Side-chain replacements in a minibinder for a Gemmiger thioesterase domain

The target is a thioesterase domain-containing protein from Gemmiger.

Target sequence: MQTKDQMAGEQLQRLEQESGFMTHNGIQAVYCGEDRAVVQAQVGPNALNCHGTAHGGFLFSLADNCAGLLALADGCSYVTLDASFHFLRAAKPGDMVTATATPVRRGRTVLVERVELTGPDGREMAEGTFTMYRVSSEPPARLR

Starting binder sequence: DERVEAAIRPIAREVASFAKLGRRVIVRFEVDGRVYFVVMRVRTSKRTGRPEAVVKALTSRPRQ

Predicted starting complex, target first:
Amino acid sequence: MQTKDQMAGEQLQRLEQESGFMTHNGIQAVYCGEDRAVVQAQVGPNALNCHGTAHGGFLFSLADNCAGLLALADGCSYVTLDASFHFLRAAKPGDMVTATATPVRRGRTVLVERVELTGPDGREMAEGTFTMYRVSSEPPARLR
Amino acid sequence: DERVEAAIRPIAREVASFAKLGRRVIVRFEVDGRVYFVVMRVRTSKRTGRPEAVVKALTSRPRQ
Repeated sequence: MQTKDQMAGEQLQRLEQESGFMTHNGIQAVYCGEDRAVVQAQVGPNALNCHGTAHGGFLFSLADNCAGLLALADGCSYVTLDASFHFLRAAKPGDMVTATATPVRRGRTVLVERVELTGPDGREMAEGTFTMYRVSSEPPARLR
Repeated sequence: DERVEAAIRPIAREVASFAKLGRRVIVRFEVDGRVYFVVMRVRTSKRTGRPEAVVKALTSRPRQ
């Protein structure tokens, strides 16, 4: 019988490997805790807009994935209810973009998070606030 | 593996500096192209009274 900590590590590994969205976009789950979550992805050719830089939707989806990972850390199921997001600096093909999510307020039903995207030089590329809504006190079925 | 253990030490120090006591943290890292996930919990060291990160599990997968 595996320990709960062994199972949690394997679950995060499986999430990264088996999520169609994460694998399609090359999103790596770097750090997962209740105080912080970190994901990263390299800007590939399929993530480019018509200007040849990272599509705003790609950057937003990386941020949303990071917000979901932070929400997952408390063992409940959440969906994104709302977000406000600012695109501050373009990301170039090949850039490793890192999203970092931190809690602003962890309530009973609503988790408000700050998410910041940084580029390979550490400069801020985007930032925003995500409101996560708890839809179940159970973890997501696909992770059990 | 000495290289895996060496990679974990700075991760453990960083986790101890900011993670909440008793809570699980999972960190992804690579050694020689192989991906690992290390599971840690932070506790108060009986010896120093300061936070320390304790490794609870380690998983790995081959790079494809």

All structures and binding changes described here are computational predictions, not measurements.

If the binder takes on M40L+R61Y, its engagement with the target will likely be enhanced. Position 40, in the binder's second strand, has no steady target contact before or after. In the third strand, R61 lies against target Q13 and Q17 and forms a salt bridge with E16. Tyrosine keeps both glutamine contacts and hydrogen bonds to E16, so a charge here appears dispensable. The gain cannot be assigned to either replacement alone, and both enter the parent sequence, the best design so far.

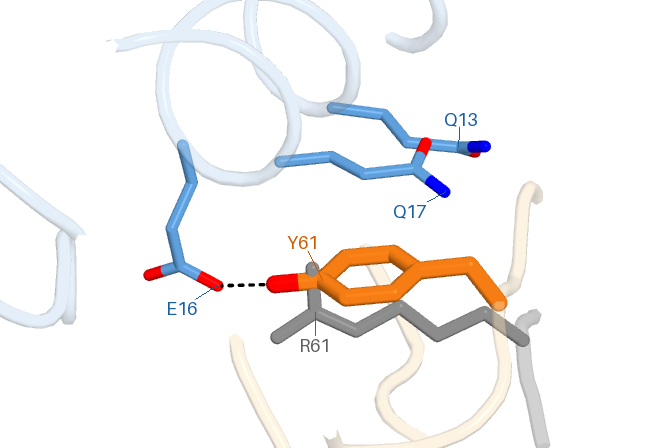
R61Y beside target Q13, E16 and Q17, with the old side chain gray, the new one orange and the target's residues blue. Each close-up shows one of several predicted models, with close polar atoms joined by dashes; the text goes by what most predictions agree on, which may be fewer bonds.

The predicted change in binding for A57E is a decrease. The small third-strand alanine touches target Q6, whereas glutamate also reaches D5. Two binder contacts disappear elsewhere, F37 with target E16 and T59 with target E10. Placing one carboxylate beside another is a plausible cause, and the candidate is dropped.

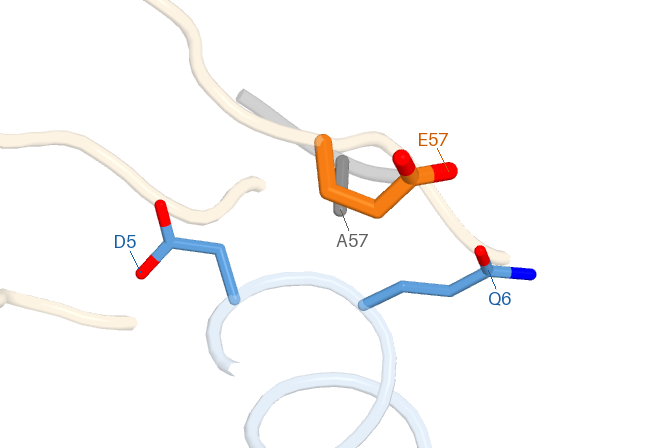
A57E with target D5 and Q6.

With K56H, modelled target binding is diminished. Histidine keeps this third-strand position against target D5 and adds a hydrogen bond to it, while binder A57 also comes into contact with D5. Histidine is mostly neutral, however, and the bond may not repay the loss of positive charge near an aspartate. Lysine stays.

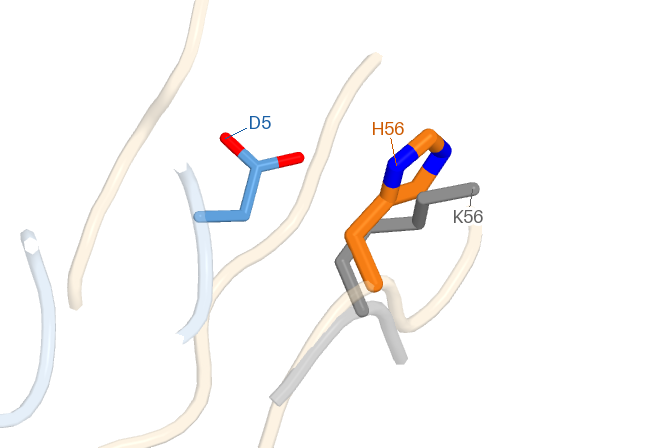
K56H with target D5.

Against the parent sequence, T59V is predicted to make a better binder. The third-strand threonine touches target E10 and hydrogen bonds to Q13. Valine, of nearly the same shape, rests on G9, E10 and Q13, although the hydrogen bond is gone, as is one between binder S60 and Q13 that involves the backbone. A compact nonpolar group probably suits the patch of helix left open by glycine's lack of a side chain. V59 is carried forward.

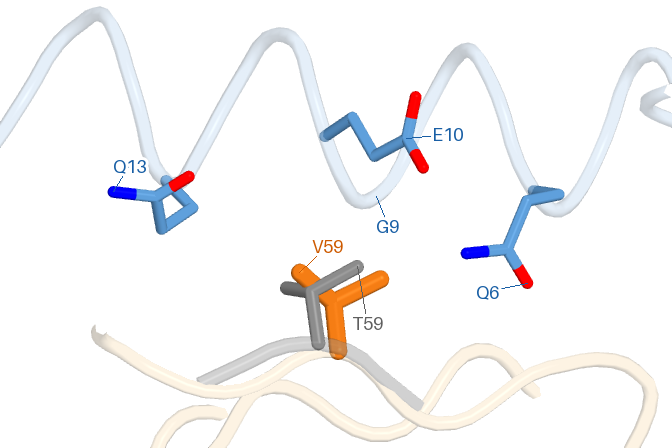
T59V with target Q6, G9, E10 and Q13.

All told, the F18Y+V27T candidate is expected to bind the target more weakly. In the binder's helix, tyrosine retains the contact of F18 with target Y31 and adds a hydrogen bond to R36. In the first strand, V27 packs against that same Y31, but threonine only grazes V30 and Y31. The lost nonpolar packing may outweigh the new bond, though the two effects are not separated. Neither replacement is kept.

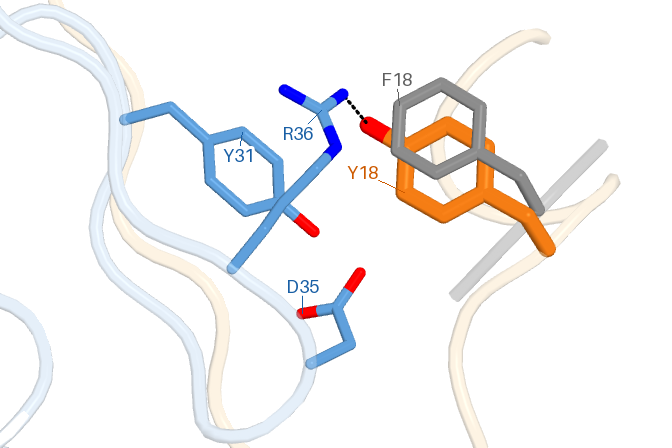
F18Y with target Y31, D35 and R36.

Following R23Q, the complex is predicted to be about equally stable. R23, in the first strand, forms a salt bridge with E34 in a target loop. Glutamine instead touches and hydrogen bonds to the neighboring D35, and binder R41 loses its packing on target D5. The acidic loop seems to accept either polar partner, and the parent sequence stands.

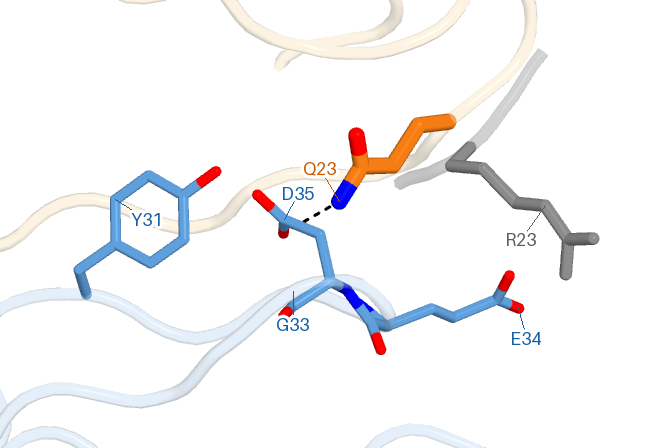
R23Q with target Y31, G33, E34 and D35.

Should the binder take on I26F+Y61F, its engagement will likely be impaired. First-strand I26 sits on target A8 and L12 and shares a backbone hydrogen bond with C32. Phenylalanine preserves these and adds contacts with G9 and C32. F61 lies against target Q13, E16 and Q17 but lacks the hydroxyl that bonded to E16. Binder R28 and F37 also lose their packing on E16, though F37 gains target A29 and S60 regains its bond to Q13. Either crowding at position 26 or the weakened hold on E16 could be responsible, and the pair is set aside.

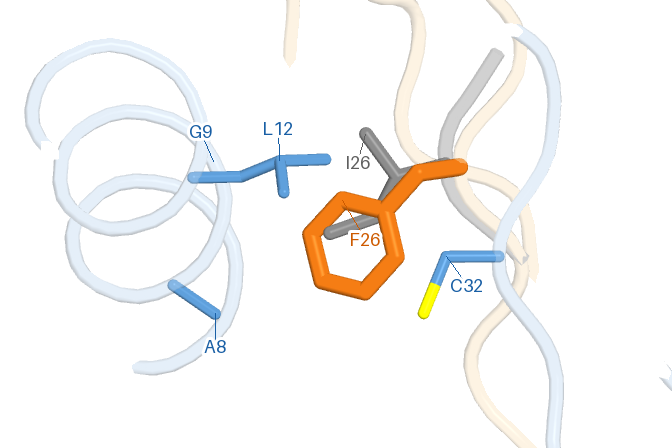
I26F with target A8, G9, L12 and C32.

For F18Q+R63L, the computed change in binding is an increase. Glutamine gives up the contact of F18 with target Y31 and only brushes D35 and R36. Position 63, in a binder loop, has no steady target contact in either form. Elsewhere, binder F37 reaches target A29, and the S60 hydrogen bond to Q13 returns. The replaced residues' own contacts do not explain the gain, which may be indirect. Both join the parent sequence.

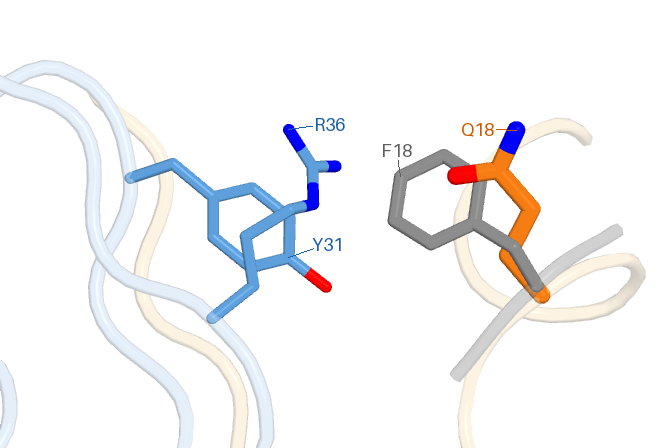
F18Q with target Y31 and R36.

With R23L+I26Q, predicted binding is greatly diminished. No reliable arrangement of the complex emerges, so the new contacts are unknown. Leucine cannot reproduce the salt bridge of R23 with target E34, and glutamine puts a polar amide where I26 covers target A8 and L12. Since position 23 has already tolerated losing its charge, the nonpolar patch is the likelier casualty, but leucine may also contribute. The candidate is discarded.

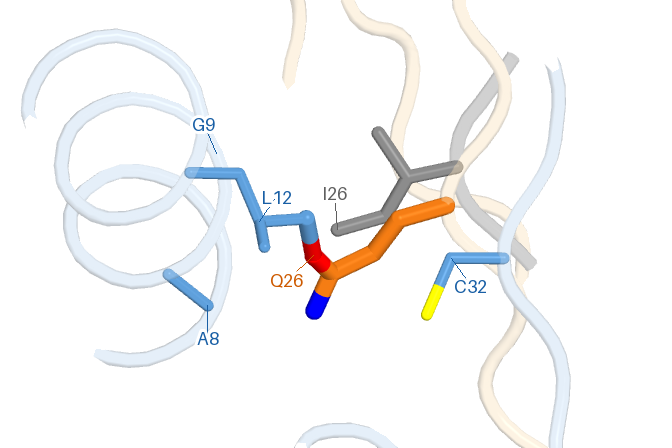
I26Q with target A8, G9, L12 and C32.

Relative to the parent sequence, R41N is predicted to leave binding essentially unchanged. Second-strand R41 forms a salt bridge with target D5, whereas the shorter asparagine makes no lasting target contact. Binder A57 moves into contact with D5. That aspartate also has binder R24 and K56 beside it, which may make a third positive charge redundant. R41 remains.

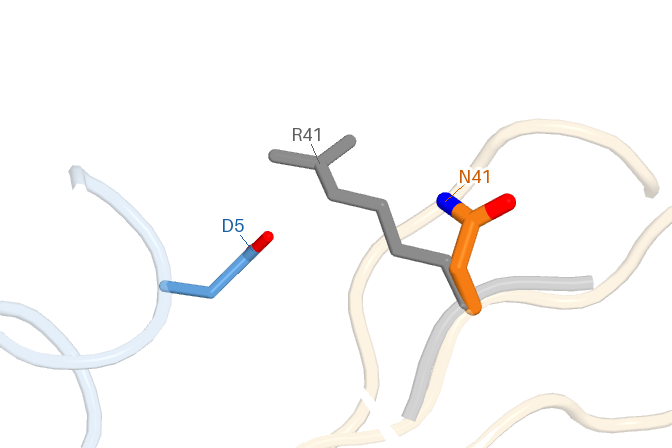
R41N with target D5.

Overall, the R28T candidate is expected to bind far more weakly. In the first strand, R28 stretches across target Q28, A29 and V30, forms a salt bridge with E16, and shares a backbone hydrogen bond with V30. It thus engages both a strand and a helix of the target. With threonine, the binder finds no dependable placement, plausibly because it lacks arginine's reach and charge. The replacement is rejected.

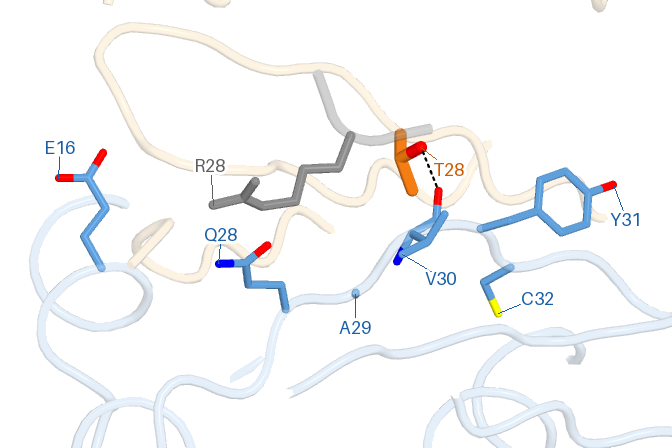
R28T with target E16, Q28, A29, V30, Y31 and C32.

After R23K+F37R, the modelled complex is less stable. Lysine preserves the salt bridge to target E34. Second-strand F37 lies against target L12, Q13, E16 and A29. Arginine still touches L12 and Q13, and adds a salt bridge to E16 and hydrogen bonds to Q13 and the A29 backbone. Binder A57 gains target D5, but R28 loses its packing on E16, R41 its packing on D5, and S60 its bond to Q13. The new polar bonds may be a poor exchange for an aromatic ring, although the lysine cannot be cleared of blame. Neither is retained.

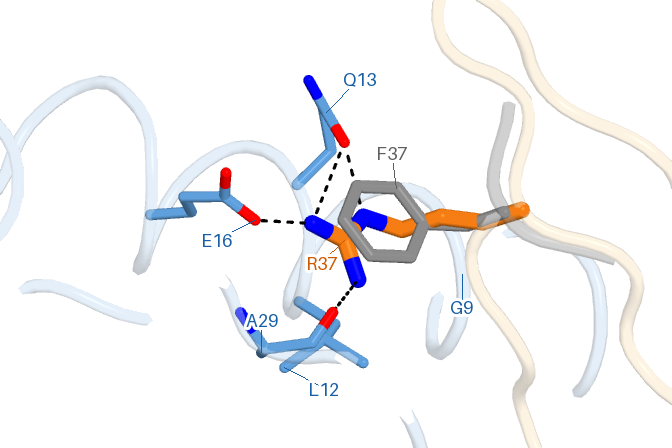
F37R with target G9, L12, Q13, E16 and A29.

If the binder takes on F37I, its engagement will likely be severely impaired. Isoleucine touches target G9, L12 and Q13 but falls short of E16 and A29, and the bond from binder S60 to Q13 is lost. Hydrophobicity alone is evidently insufficient. Taken with the arginine candidate, this suggests that the site prefers a broad, flat, uncharged ring, and F37 stays.

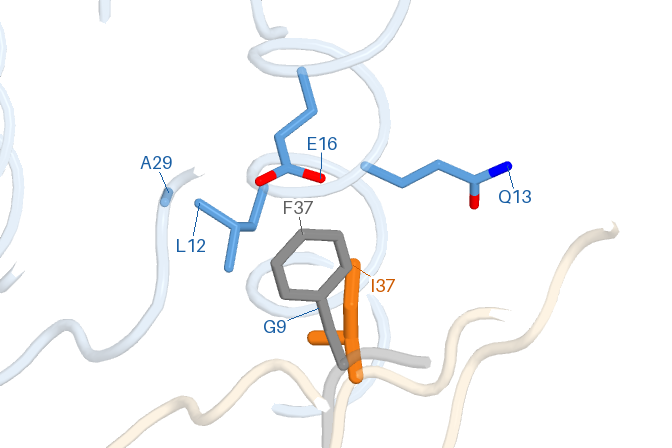
F37I with target G9, L12, Q13, E16 and A29.

The computed effect of V59L on binding is a decrease. In the current parent sequence, valine touches target G9 and Q13. Leucine adds E10, but binder F37 loses target A29. The longer side chain may hold the binder's sheet away from the helix, so the site seems to want a residue that is small as well as nonpolar. Valine is kept.

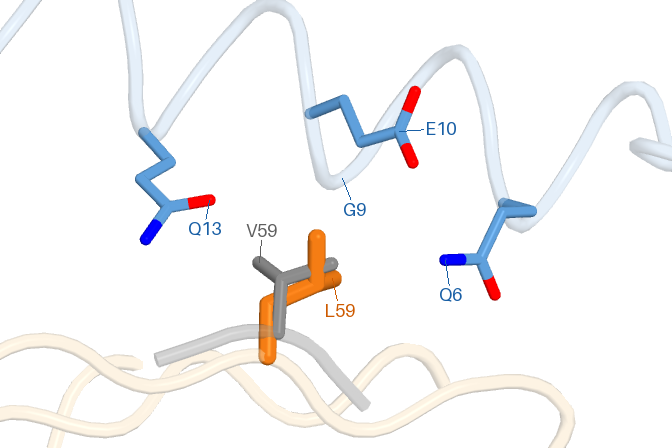
V59L with target Q6, G9, E10 and Q13.

With R24Q+V25L, target binding is predicted to be sharply diminished. First-strand R24 lies against target D5 and A8 and forms a salt bridge with D5, while glutamine offers only a hydrogen bond to D5. Leucine maintains the contact of V25 with target Y31, and binder A57 gains D5. The loss of arginine's charge and packing is the more visible explanation, though leucine may also fit the strand less well. The pair is not adopted.

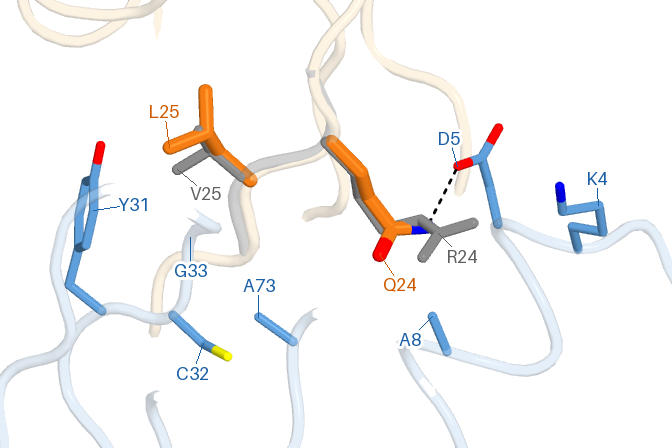
R24Q+V25L with target K4, D5, A8, Y31, C32, G33 and A73.

Against the parent sequence, R41F is expected to give an about equally good binder. Phenylalanine forfeits the salt bridge to target D5 and finds no steady contact of its own. Binder K20 picks up target D35, A57 shifts from target Q6 to D5, and S60 loses its bond to Q13. As with asparagine, the result suggests that position 41 contributes little. The parent sequence is unchanged.

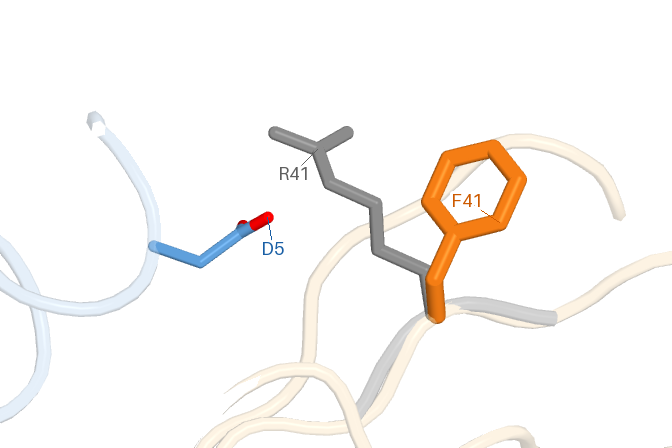
R41F with target D5.

All told, the R28Y candidate is predicted to bind much more weakly. The complex has no trustworthy modelled structure, so tyrosine's contacts cannot be described. It is large but cannot form arginine's salt bridge with target E16. Because a small and a large neutral residue both fare badly, the site probably needs length, flexibility and positive charge together. R28 is retained.

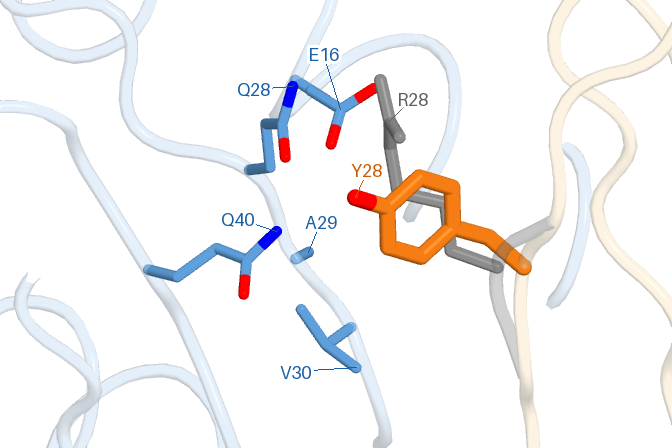
R28Y laid onto the parent sequence's pose, with target E16, Q28, A29, V30 and Q40.

The best design overall carries F18Q+M40L+T59V+R61Y+R63L. It is predicted to bind far better than the starting binder, and its interface is modelled with confidence.

Final binder sequence: DERVEAAIRPIAREVASQAKLGRRVIVRFEVDGRVYFVVLRVRTSKRTGRPEAVVKALVSYPLQ

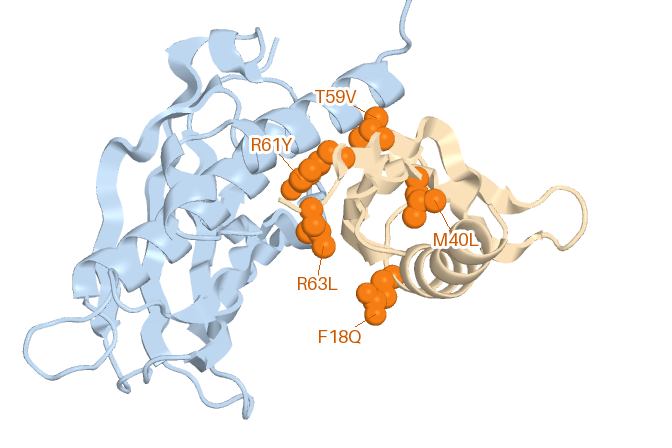
The final complex, with the target pale blue, the binder pale orange and the side chains that differ from the start as orange spheres.

The predictions favor a binder whose first strand pairs with the target's strand, through backbone hydrogen bonds from binder positions 26 and 28 to target C32 and V30, while its sheet covers the helix running from target D5 to Q17. The clearest side-chain preferences are arginine at 28 for target E16, phenylalanine at 37 over target L12 and A29, and a compact valine at 59 against target G9. Lysine is favored at 56, beside target D5, and alanine over glutamate at 57. Evidence from paired replacements more tentatively supports arginine at 24, valines at 25 and 27 against target Y31, isoleucine at 26, and tyrosine at 61 for its bond to target E16. Position 41 is permissive, and 23 accepts glutamine as well as arginine.

The predictions disfavor acidic or less basic residues at binder positions 56 and 57, extra bulk at 59, and the replacements tried at 28 and 37. They also caution against judging a replacement by the bonds it adds, since several candidates gain hydrogen bonds and are still expected to bind more weakly.